Substitutions in a nanobody against a Methylobacterium DUF6894 protein

Target, a DUF6894 domain-containing protein from Methylobacterium (possibly a single domain of it): MPRFFGHMHTPAGIEVDRTGLEFPSFEAAYLAICQCIMEIMSEADVRKILPERCWFEITDAAGRCLMKVPFAEAVEQALRALRDAARR

Starting nanobody (both chains are numbered sequentially, not by an antibody scheme): QVQLQESGGGLVQPGGSLRLSCAASGSTSSIKFMGWYRQVPGKERELVATILNSGLPIFADSARGRFTISRGNAKNTVYLQMNNLKPEDTAVYYCWSLGYRGGFYGTWGQGTQVTVSS

Predicted structure:
């Protein structure tokens, strides 16, 4: 299984993912990031998260950026994508 | 470091039921999601169900209406109740855990075999 890395960009800096995690596909890693955003936003008042200023950067093991996932746009897209993957 | 221990797999007839369990141990405080993937030999692992820390379940289309996912009281255990099983549900079922703390944090279980055959 390929390894993907998720770096979280905030106004305070970048939370660099130095470990990564194996996923069966890029799509699985993207779904995982969407789930992470939802959990982070559920705690946003505690962390004072400004969603318009935050995004995840998904990279491969070579460090190539595969996608940037903005928090502000991702919450609705993440809910829609997870419903579509899970619903029939 | 997190370890996952799966149980509940086995052989059942079509139409039967199984309940899978997965217990997380070790450094579990950063785990936010747990769930299940499955793998048919020669194919990639595919999502079955996940459950968020909030309790929100997400199901793949193949599992909707037949499977339920739940968490134990301490949120370190996840259960997959599988009803009305079909031969196409035959696979190795992998427990999966994930969180984010300075990067991805989590792991995959070793897998438990589910076989649906008459």
């Amino acid at each position: 299984m390929p390894r993907f890395f998720g770096h979280m960009h905030t106004p305070a800096g970048i939370e660099v993912d130095r470990t990564g995690l194996e996923f069966p596909s890029f799509e699985a890693a993207y779904l995982a990031i969407c789930q992470c955003i939802m959990e982070i936003m559920s705690e946003a008042d505690v962390r004072k998260i400004l969603p318009e200023r935050c995004w995840f950067e998904i990279t491969d093991a070579a460090g190539r950026c595969l996608m940037k996932v903005p928090f502000a746009e991702a919450v609705e897209q993440a809910l829609r994508a997870l419903r579509d993957a899970a619903r029939r | 470091q997190v370890q996952l221990q799966e149980s509940g797999g086995g052989l059942v007839q079509p139409g039967g039921s199984l309940r899978l369990s997965c217990a997380a141990s070790g450094s579990t405080s950063s785990i936010k999601f747990m769930g299940w993937y499955r793998q048919v030999p020669g194919k990639e692992r595919e999502l079955v169900a996940t459950i968020l820390n909030s309790g929100l379940p997400i199901f793949a289309d193949s599992a909707r209406g037949r499977f339920t996912i739940s968490r134990g009281n301490a949120k370190n255990t996840v259960y997959l109740q599988m009803n009305n099983l079909k031969p196409e549900d035959t696979a190795v079922y992998y427990c999966w855990s994930l969180g984010y703390r300075g990067g991805f944090y989590g792991t995959w279980g070793q897998g438990t075999q589910v076989t649906v055959s008459s």

All structures and binding effects described here were computed, and none was measured.

Round 1. G106F, in the binder's CDR3, had a strongly unfavorable predicted effect on binding. The glycine had only grazed target L21, and with phenylalanine there the complex could not be modelled reliably. The ring may not have fitted, or the loop may have needed a backbone shape that glycine adopts easily. The starting sequence remained the best design so far.

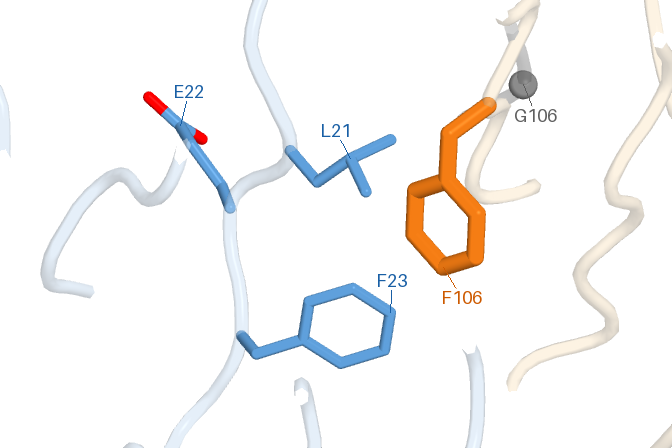
G106F near target L21, E22 and F23, with the old side chain in gray, the new one in orange and target residues in blue. Dashes in these pictures mark polar contacts in a single prediction; some don't hold up in repeat predictions, and the text doesn't count them.

Round 2. The W96Q substitution, at the base of CDR3, enhanced predicted affinity and was carried forward. The tryptophan had brushed target L21, F23, A32 and Q35 without sitting firmly against any, while glutamine kept just a light touch on F23. Elsewhere, binder Y100 gained contact with target C36 and binder F104 with target A32, although Y100 lost a hydrogen bond to the target's E15 backbone. Removing a bulky, poorly engaged ring may have let the loop settle against the target's helix.

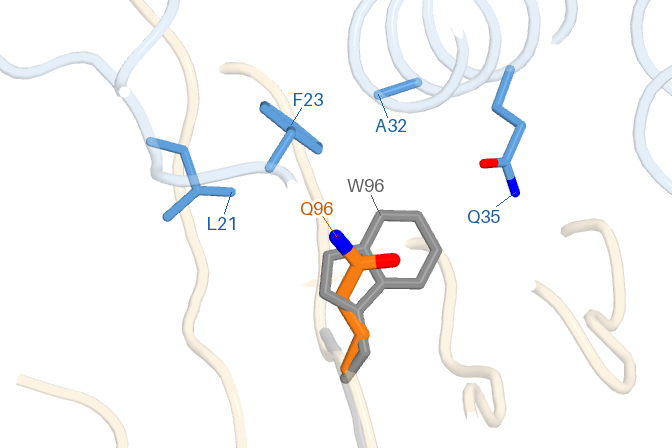
W96Q with target L21, F23, A32 and Q35.

Round 3. Introducing L52V into CDR2 left predicted affinity essentially unchanged, so the W96Q design stayed in place. Leucine had rested against Q35 and M38 on the target's helix, whereas the shorter valine only skimmed Q35 and E39. That looser fit carried no clear cost, which suggests leucine's extra reach contributed little.

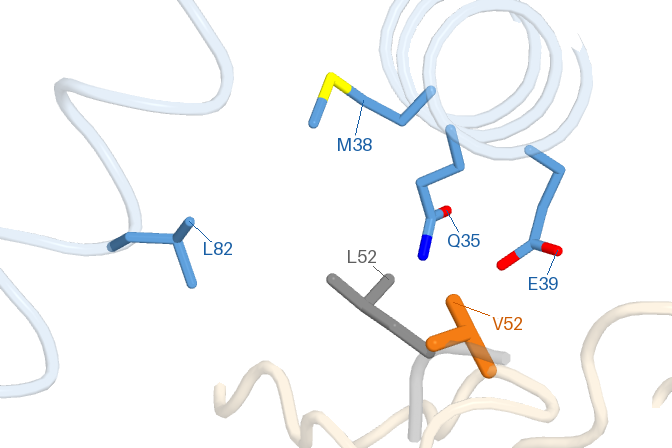
L52V with target Q35, M38, E39 and L82.

Round 4. The F33Y variant, in CDR1, was a drop, with weaker predicted binding. Phenylalanine had lain across target Q35, C36 and E39, and tyrosine lay against A32 and Q35 instead. Binder K32 picked up target C36 and binder S54 formed hydrogen bonds to target E39, but the Y100 and F104 contacts gained in round 2 disappeared. One reading is that the added hydroxyl crowded a tight spot and disturbed CDR3.

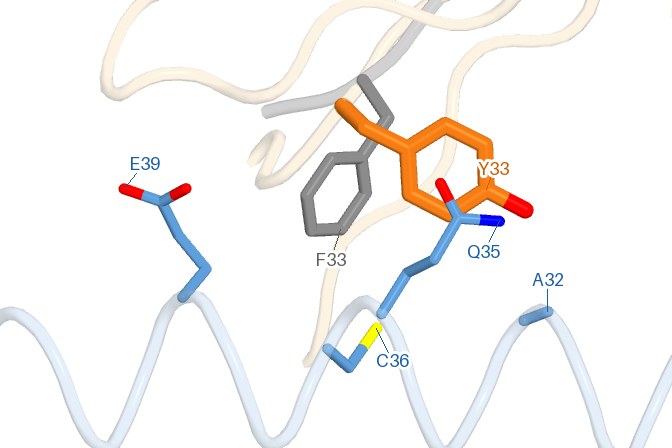
F33Y with target A32, Q35, C36 and E39.

Round 5. K32R, also in CDR1, had no clear effect on computed binding and was not kept. Lysine had leaned on target E39. Arginine did so too and formed salt bridges to E39 and E43, while binder Y100 regained its bond to the target's E15 backbone. Arginine suits a pair of glutamates, but exposed salt bridges compete with water, which may be why they brought no advantage.

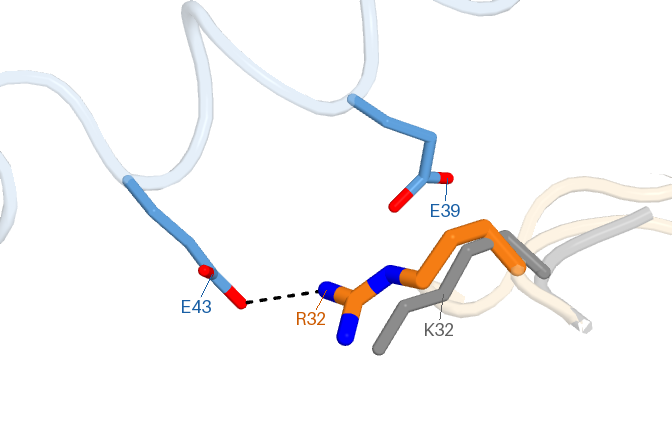
K32R with target E39 and E43.

Round 6. The F59L substitution, in CDR2, was neutral with respect to predicted affinity, and phenylalanine was retained. Its ring had just reached target A86, and leucine made no lasting contact with the target. Such a marginal touch probably offered little to lose.

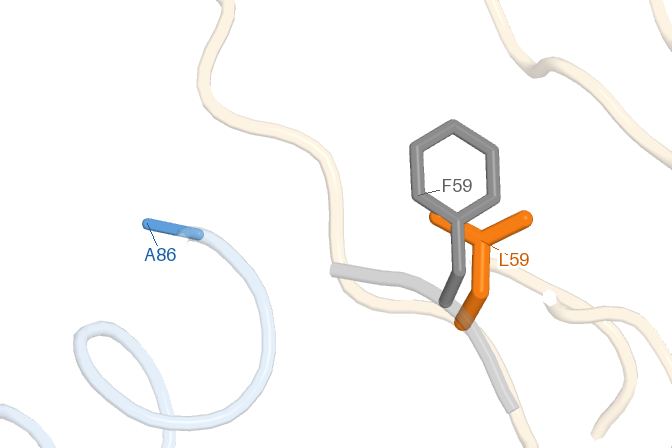
F59L with target A86.

Round 7. Introducing F33A increased the binder's predicted affinity, making W96Q+F33A the best design so far. Alanine gave up the ring's contacts with target Q35, C36 and E39, apart from a slight one with Q35. Meanwhile binder L52 came against target E39, and binder S54 hydrogen-bonded to that glutamate through both backbone and side chain. The S54 bonds had also appeared with F33Y, so they cannot be the whole explanation. Together, the variants suggest that a small residue here let CDR2 engage the helix without disturbing CDR3.

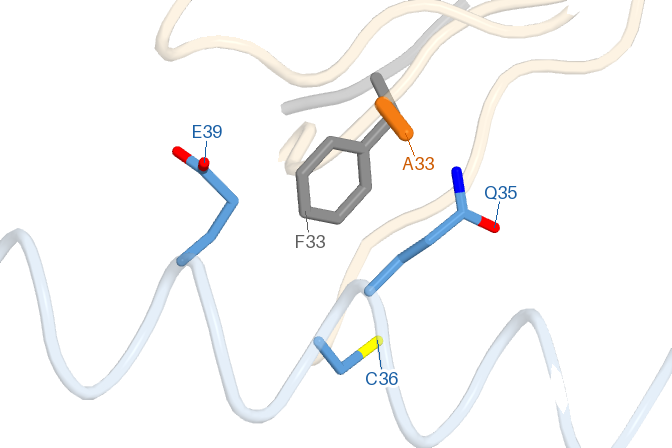
F33A with target Q35, C36 and E39.

Round 8. The Y100F variant, in CDR3, was predicted to bind the target worse and was discarded. Tyrosine had nestled among target G6, M8, C36 and F56, hydrogen-bonding to the backbone of G6 and M8. Phenylalanine still met M8, C36 and F56 but lost those bonds and the contact with G6. Since the two side chains differ only by a hydroxyl, that group probably tied the ring to the target's strand.

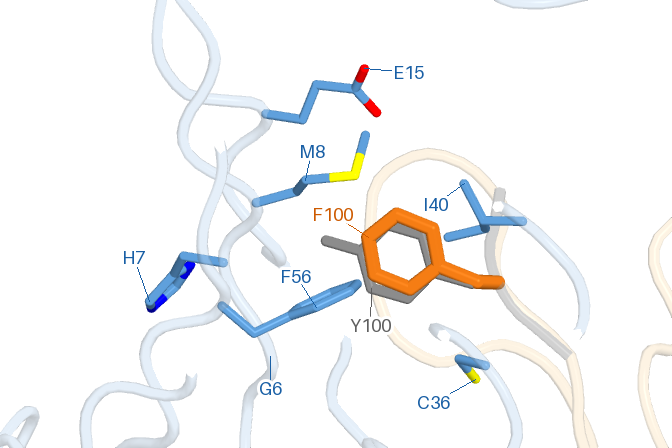
Y100F with target G6, H7, M8, E15, C36, I40 and F56.

Round 9. L52V, now on the W96Q+F33A background, made no appreciable difference to predicted binding. This time valine matched leucine's contacts with target Q35, M38 and E39, so either aliphatic side chain seemed able to cover this patch. Binder L56 also met target A78 and binder R64 met target R88, without evident benefit. Leucine stayed.

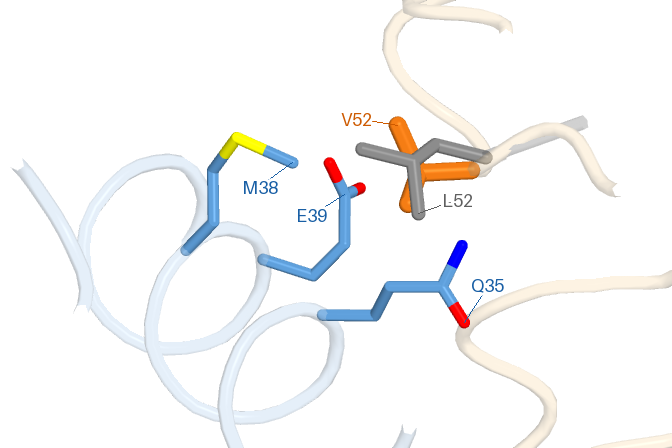
L52V with target Q35, M38 and E39.

Round 10. The N53R substitution, in CDR2, was computed to be neutral for affinity and was set aside. Asparagine had been in faint contact with target E39, and arginine was in equally faint contact with E39 and E43. No salt bridge formed, so simply placing a positive charge near these glutamates was apparently not enough.

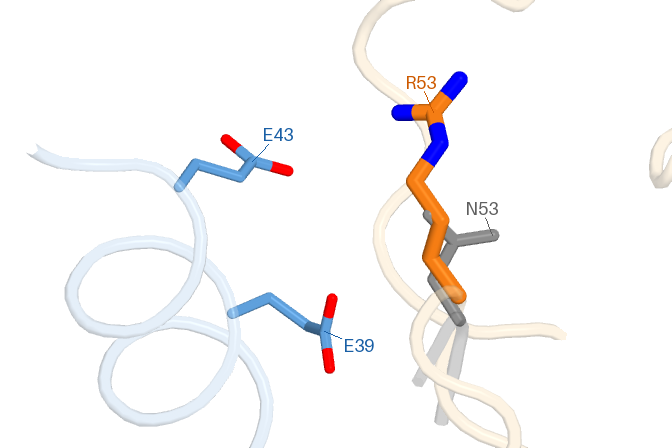
N53R with target E39 and E43.

Round 11. Introducing G103I into CDR3 sharply decreased predicted affinity, and it was rejected. Glycine had sat lightly against target G6 and D17, while the isoleucine variant gave no trustworthy binding arrangement. This position lies between binder Y100 and F104, both closely engaged with the target. A bulky, beta-branched residue could have collided with the target or prevented the turn that places those rings.

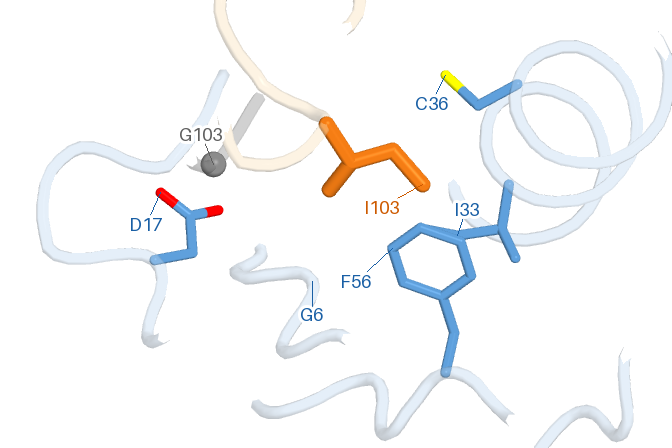
G103I laid onto the earlier design's pose, with target G6, D17, I33, C36 and F56.

Round 12. The L56E variant, in CDR2, showed no real gain or loss in predicted binding and was not adopted. Leucine had made a hydrophobic contact with target L82, and glutamate found no consistent partner. A carboxylate is a poor match for a leucine surface, so the neutral result suggests the original contact was dispensable.

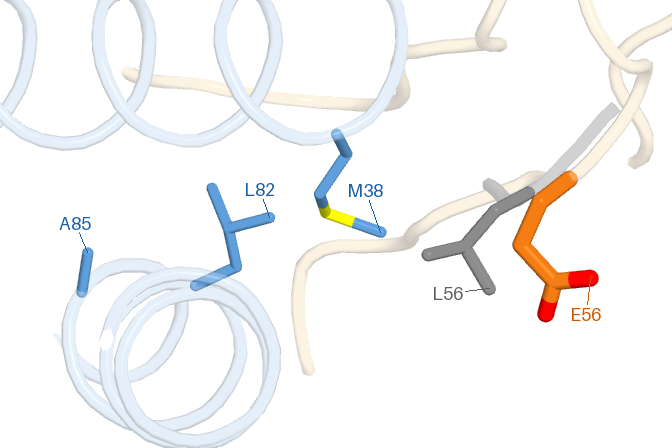
L56E with target M38, L82 and A85.

Round 13. For K32H, the predicted effect on binding was roughly nil, and lysine was kept. Lysine had lain along target E39 and formed a salt bridge with E43. Histidine lost the bridge but touched both C36 and E39. With lysine, arginine and histidine all faring alike, a positive charge did not appear essential here.

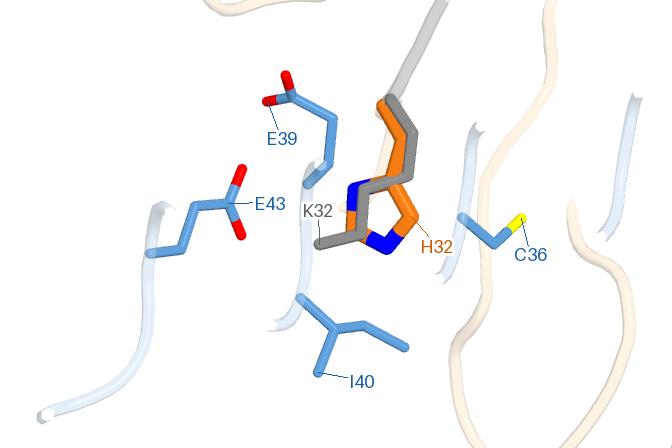
K32H with target C36, E39, I40 and E43.

Round 14. The Y105T substitution, in CDR3, enhanced modelled affinity, and W96Q+F33A+Y105T became the best design so far. Tyrosine had made no persistent contact with the target, and threonine only glanced off target L21. These contacts do not explain the gain. An effect on the shape of the loop next to binder F104 is possible, but speculative.

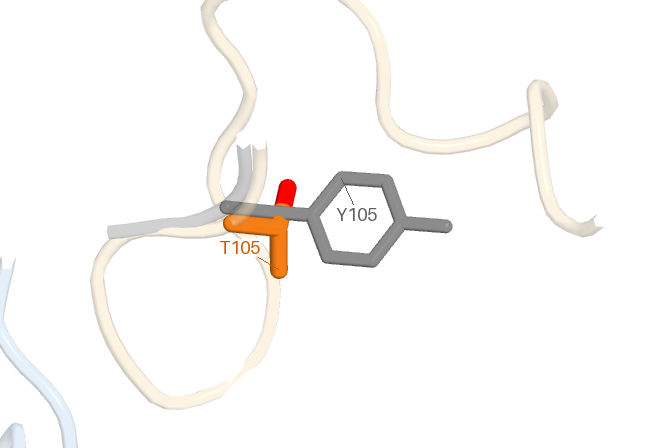
Y105T, with no target residue close enough to be drawn.

Round 15. Introducing Y100V decreased predicted affinity, so tyrosine stayed. In this background its hydrogen bonds reached the backbone of target G6, M8 and E15, and its ring met G6, M8, C36 and F56. Valine retained only the M8 and C36 contacts. The surroundings shifted as well: binder F104 gained a backbone hydrogen bond with target G6, for example, while binder L98 lost target C36 and binder Y37 lost target P24. As with Y100F, the likely problem was the missing hydroxyl, here along with a side chain too short to reach F56.

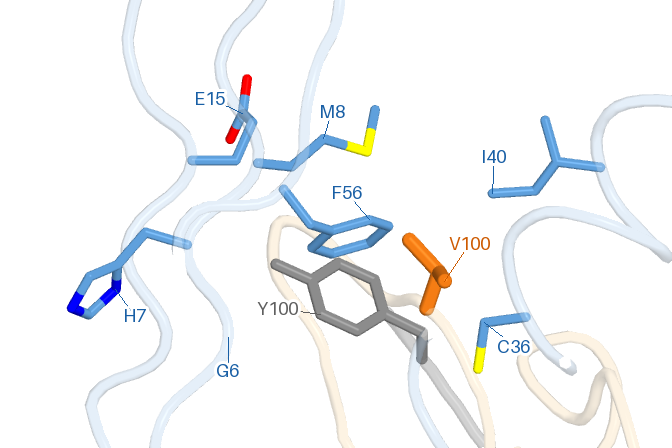
Y100V with target G6, H7, M8, E15, C36, I40 and F56.

Round 16. The L52V variant of W96Q+F33A+Y105T came out level in predicted binding and was not taken forward. Valine held on to target Q35 and E39 but, unlike leucine, missed M38. Binder Y37 gained target A28, and binder L98 lost target Q35. Across the backgrounds tested, contact between this position and M38 seemed to matter little.

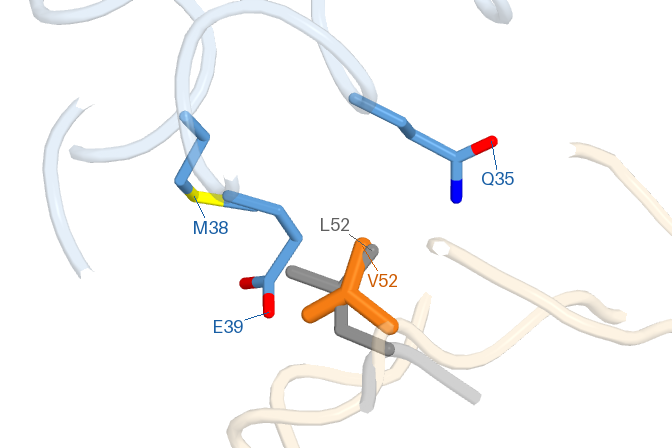
L52V with target Q35, M38 and E39.

Round 17. F104Y, in CDR3, had an unfavorable predicted effect on binding and was dropped. Phenylalanine had filled a largely nonpolar site formed by target F4, F5, G6, G20, L21, F23 and I33. Tyrosine preserved the backbone hydrogen bond to target D17 but lost contact with F4, G6 and I33. Its hydroxyl gained no hydrogen bond and probably kept the ring from seating fully.

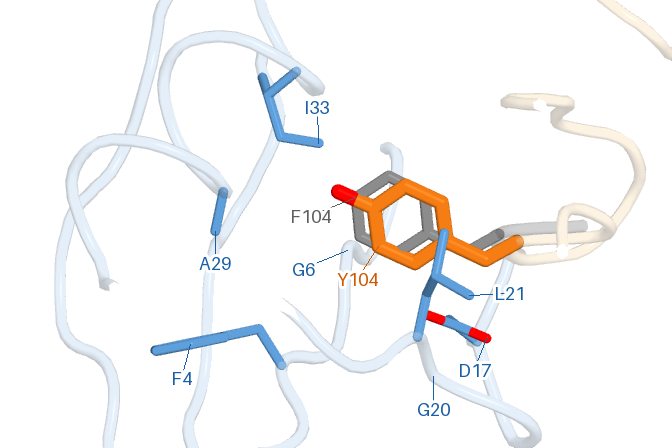
F104Y with target F4, G6, D17, G20, L21, A29 and I33.

The best design overall was W96Q+F33A+Y105T. It was predicted to bind far better than the starting nanobody, and its interface was modelled with confidence.

Final sequence: QVQLQESGGGLVQPGGSLRLSCAASGSTSSIKAMGWYRQVPGKERELVATILNSGLPIFADSARGRFTISRGNAKNTVYLQMNNLKPEDTAVYYCQSLGYRGGFTGTWGQGTQVTVSS

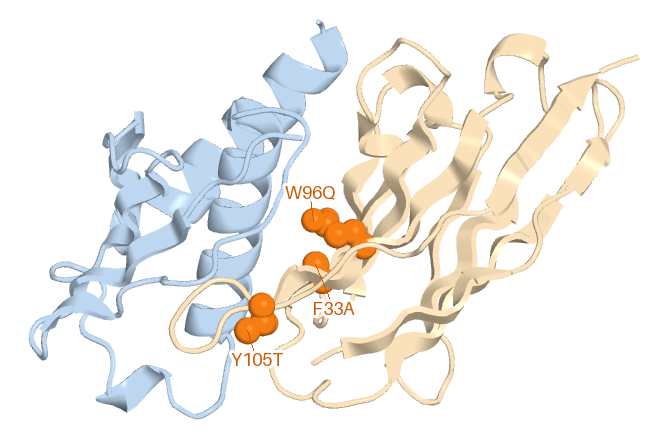
The final complex, with the target in pale blue, the binder in pale orange and the side chains that differ from the start as orange spheres.

For this target, the predictions favor a CDR3 anchored by two different aromatic residues. Binder position 100 did best as tyrosine, with its ring against target M8, C36 and F56 and its hydroxyl able to bond to the target's backbone. Position 104 did better as phenylalanine than tyrosine, in the nonpolar site around target F4, F23 and I33. The same hydroxyl therefore appeared to help where it had partners and hurt where it had none. The glycines at binder 103 and 106 are best left alone, since the bulky replacement tried at each was predicted to be very damaging.

Around those anchors, the predictions favor less bulk: alanine at binder 33, glutamine at 96 and threonine at 105 each improved on an aromatic residue. In the final model, binder L98, T50, L52 and S54 engaged the target helix spanning A32 to E39, with the aliphatic side chains lying against it and the hydroxyls bonding to Q35 and E39. Binder Y37, R45 and W108 covered target P24, and binder I58 met target L82. Of these supporting positions only 52 was varied, and it accepted valine as well as leucine.

The substitutions at binder 32, 53, 56 and 59 made little predicted difference, even those offering arginine to the target's glutamates. The computed results favor preserving Y100, F104 and the nearby glycines, and avoiding large rings at 33, 96 and 105.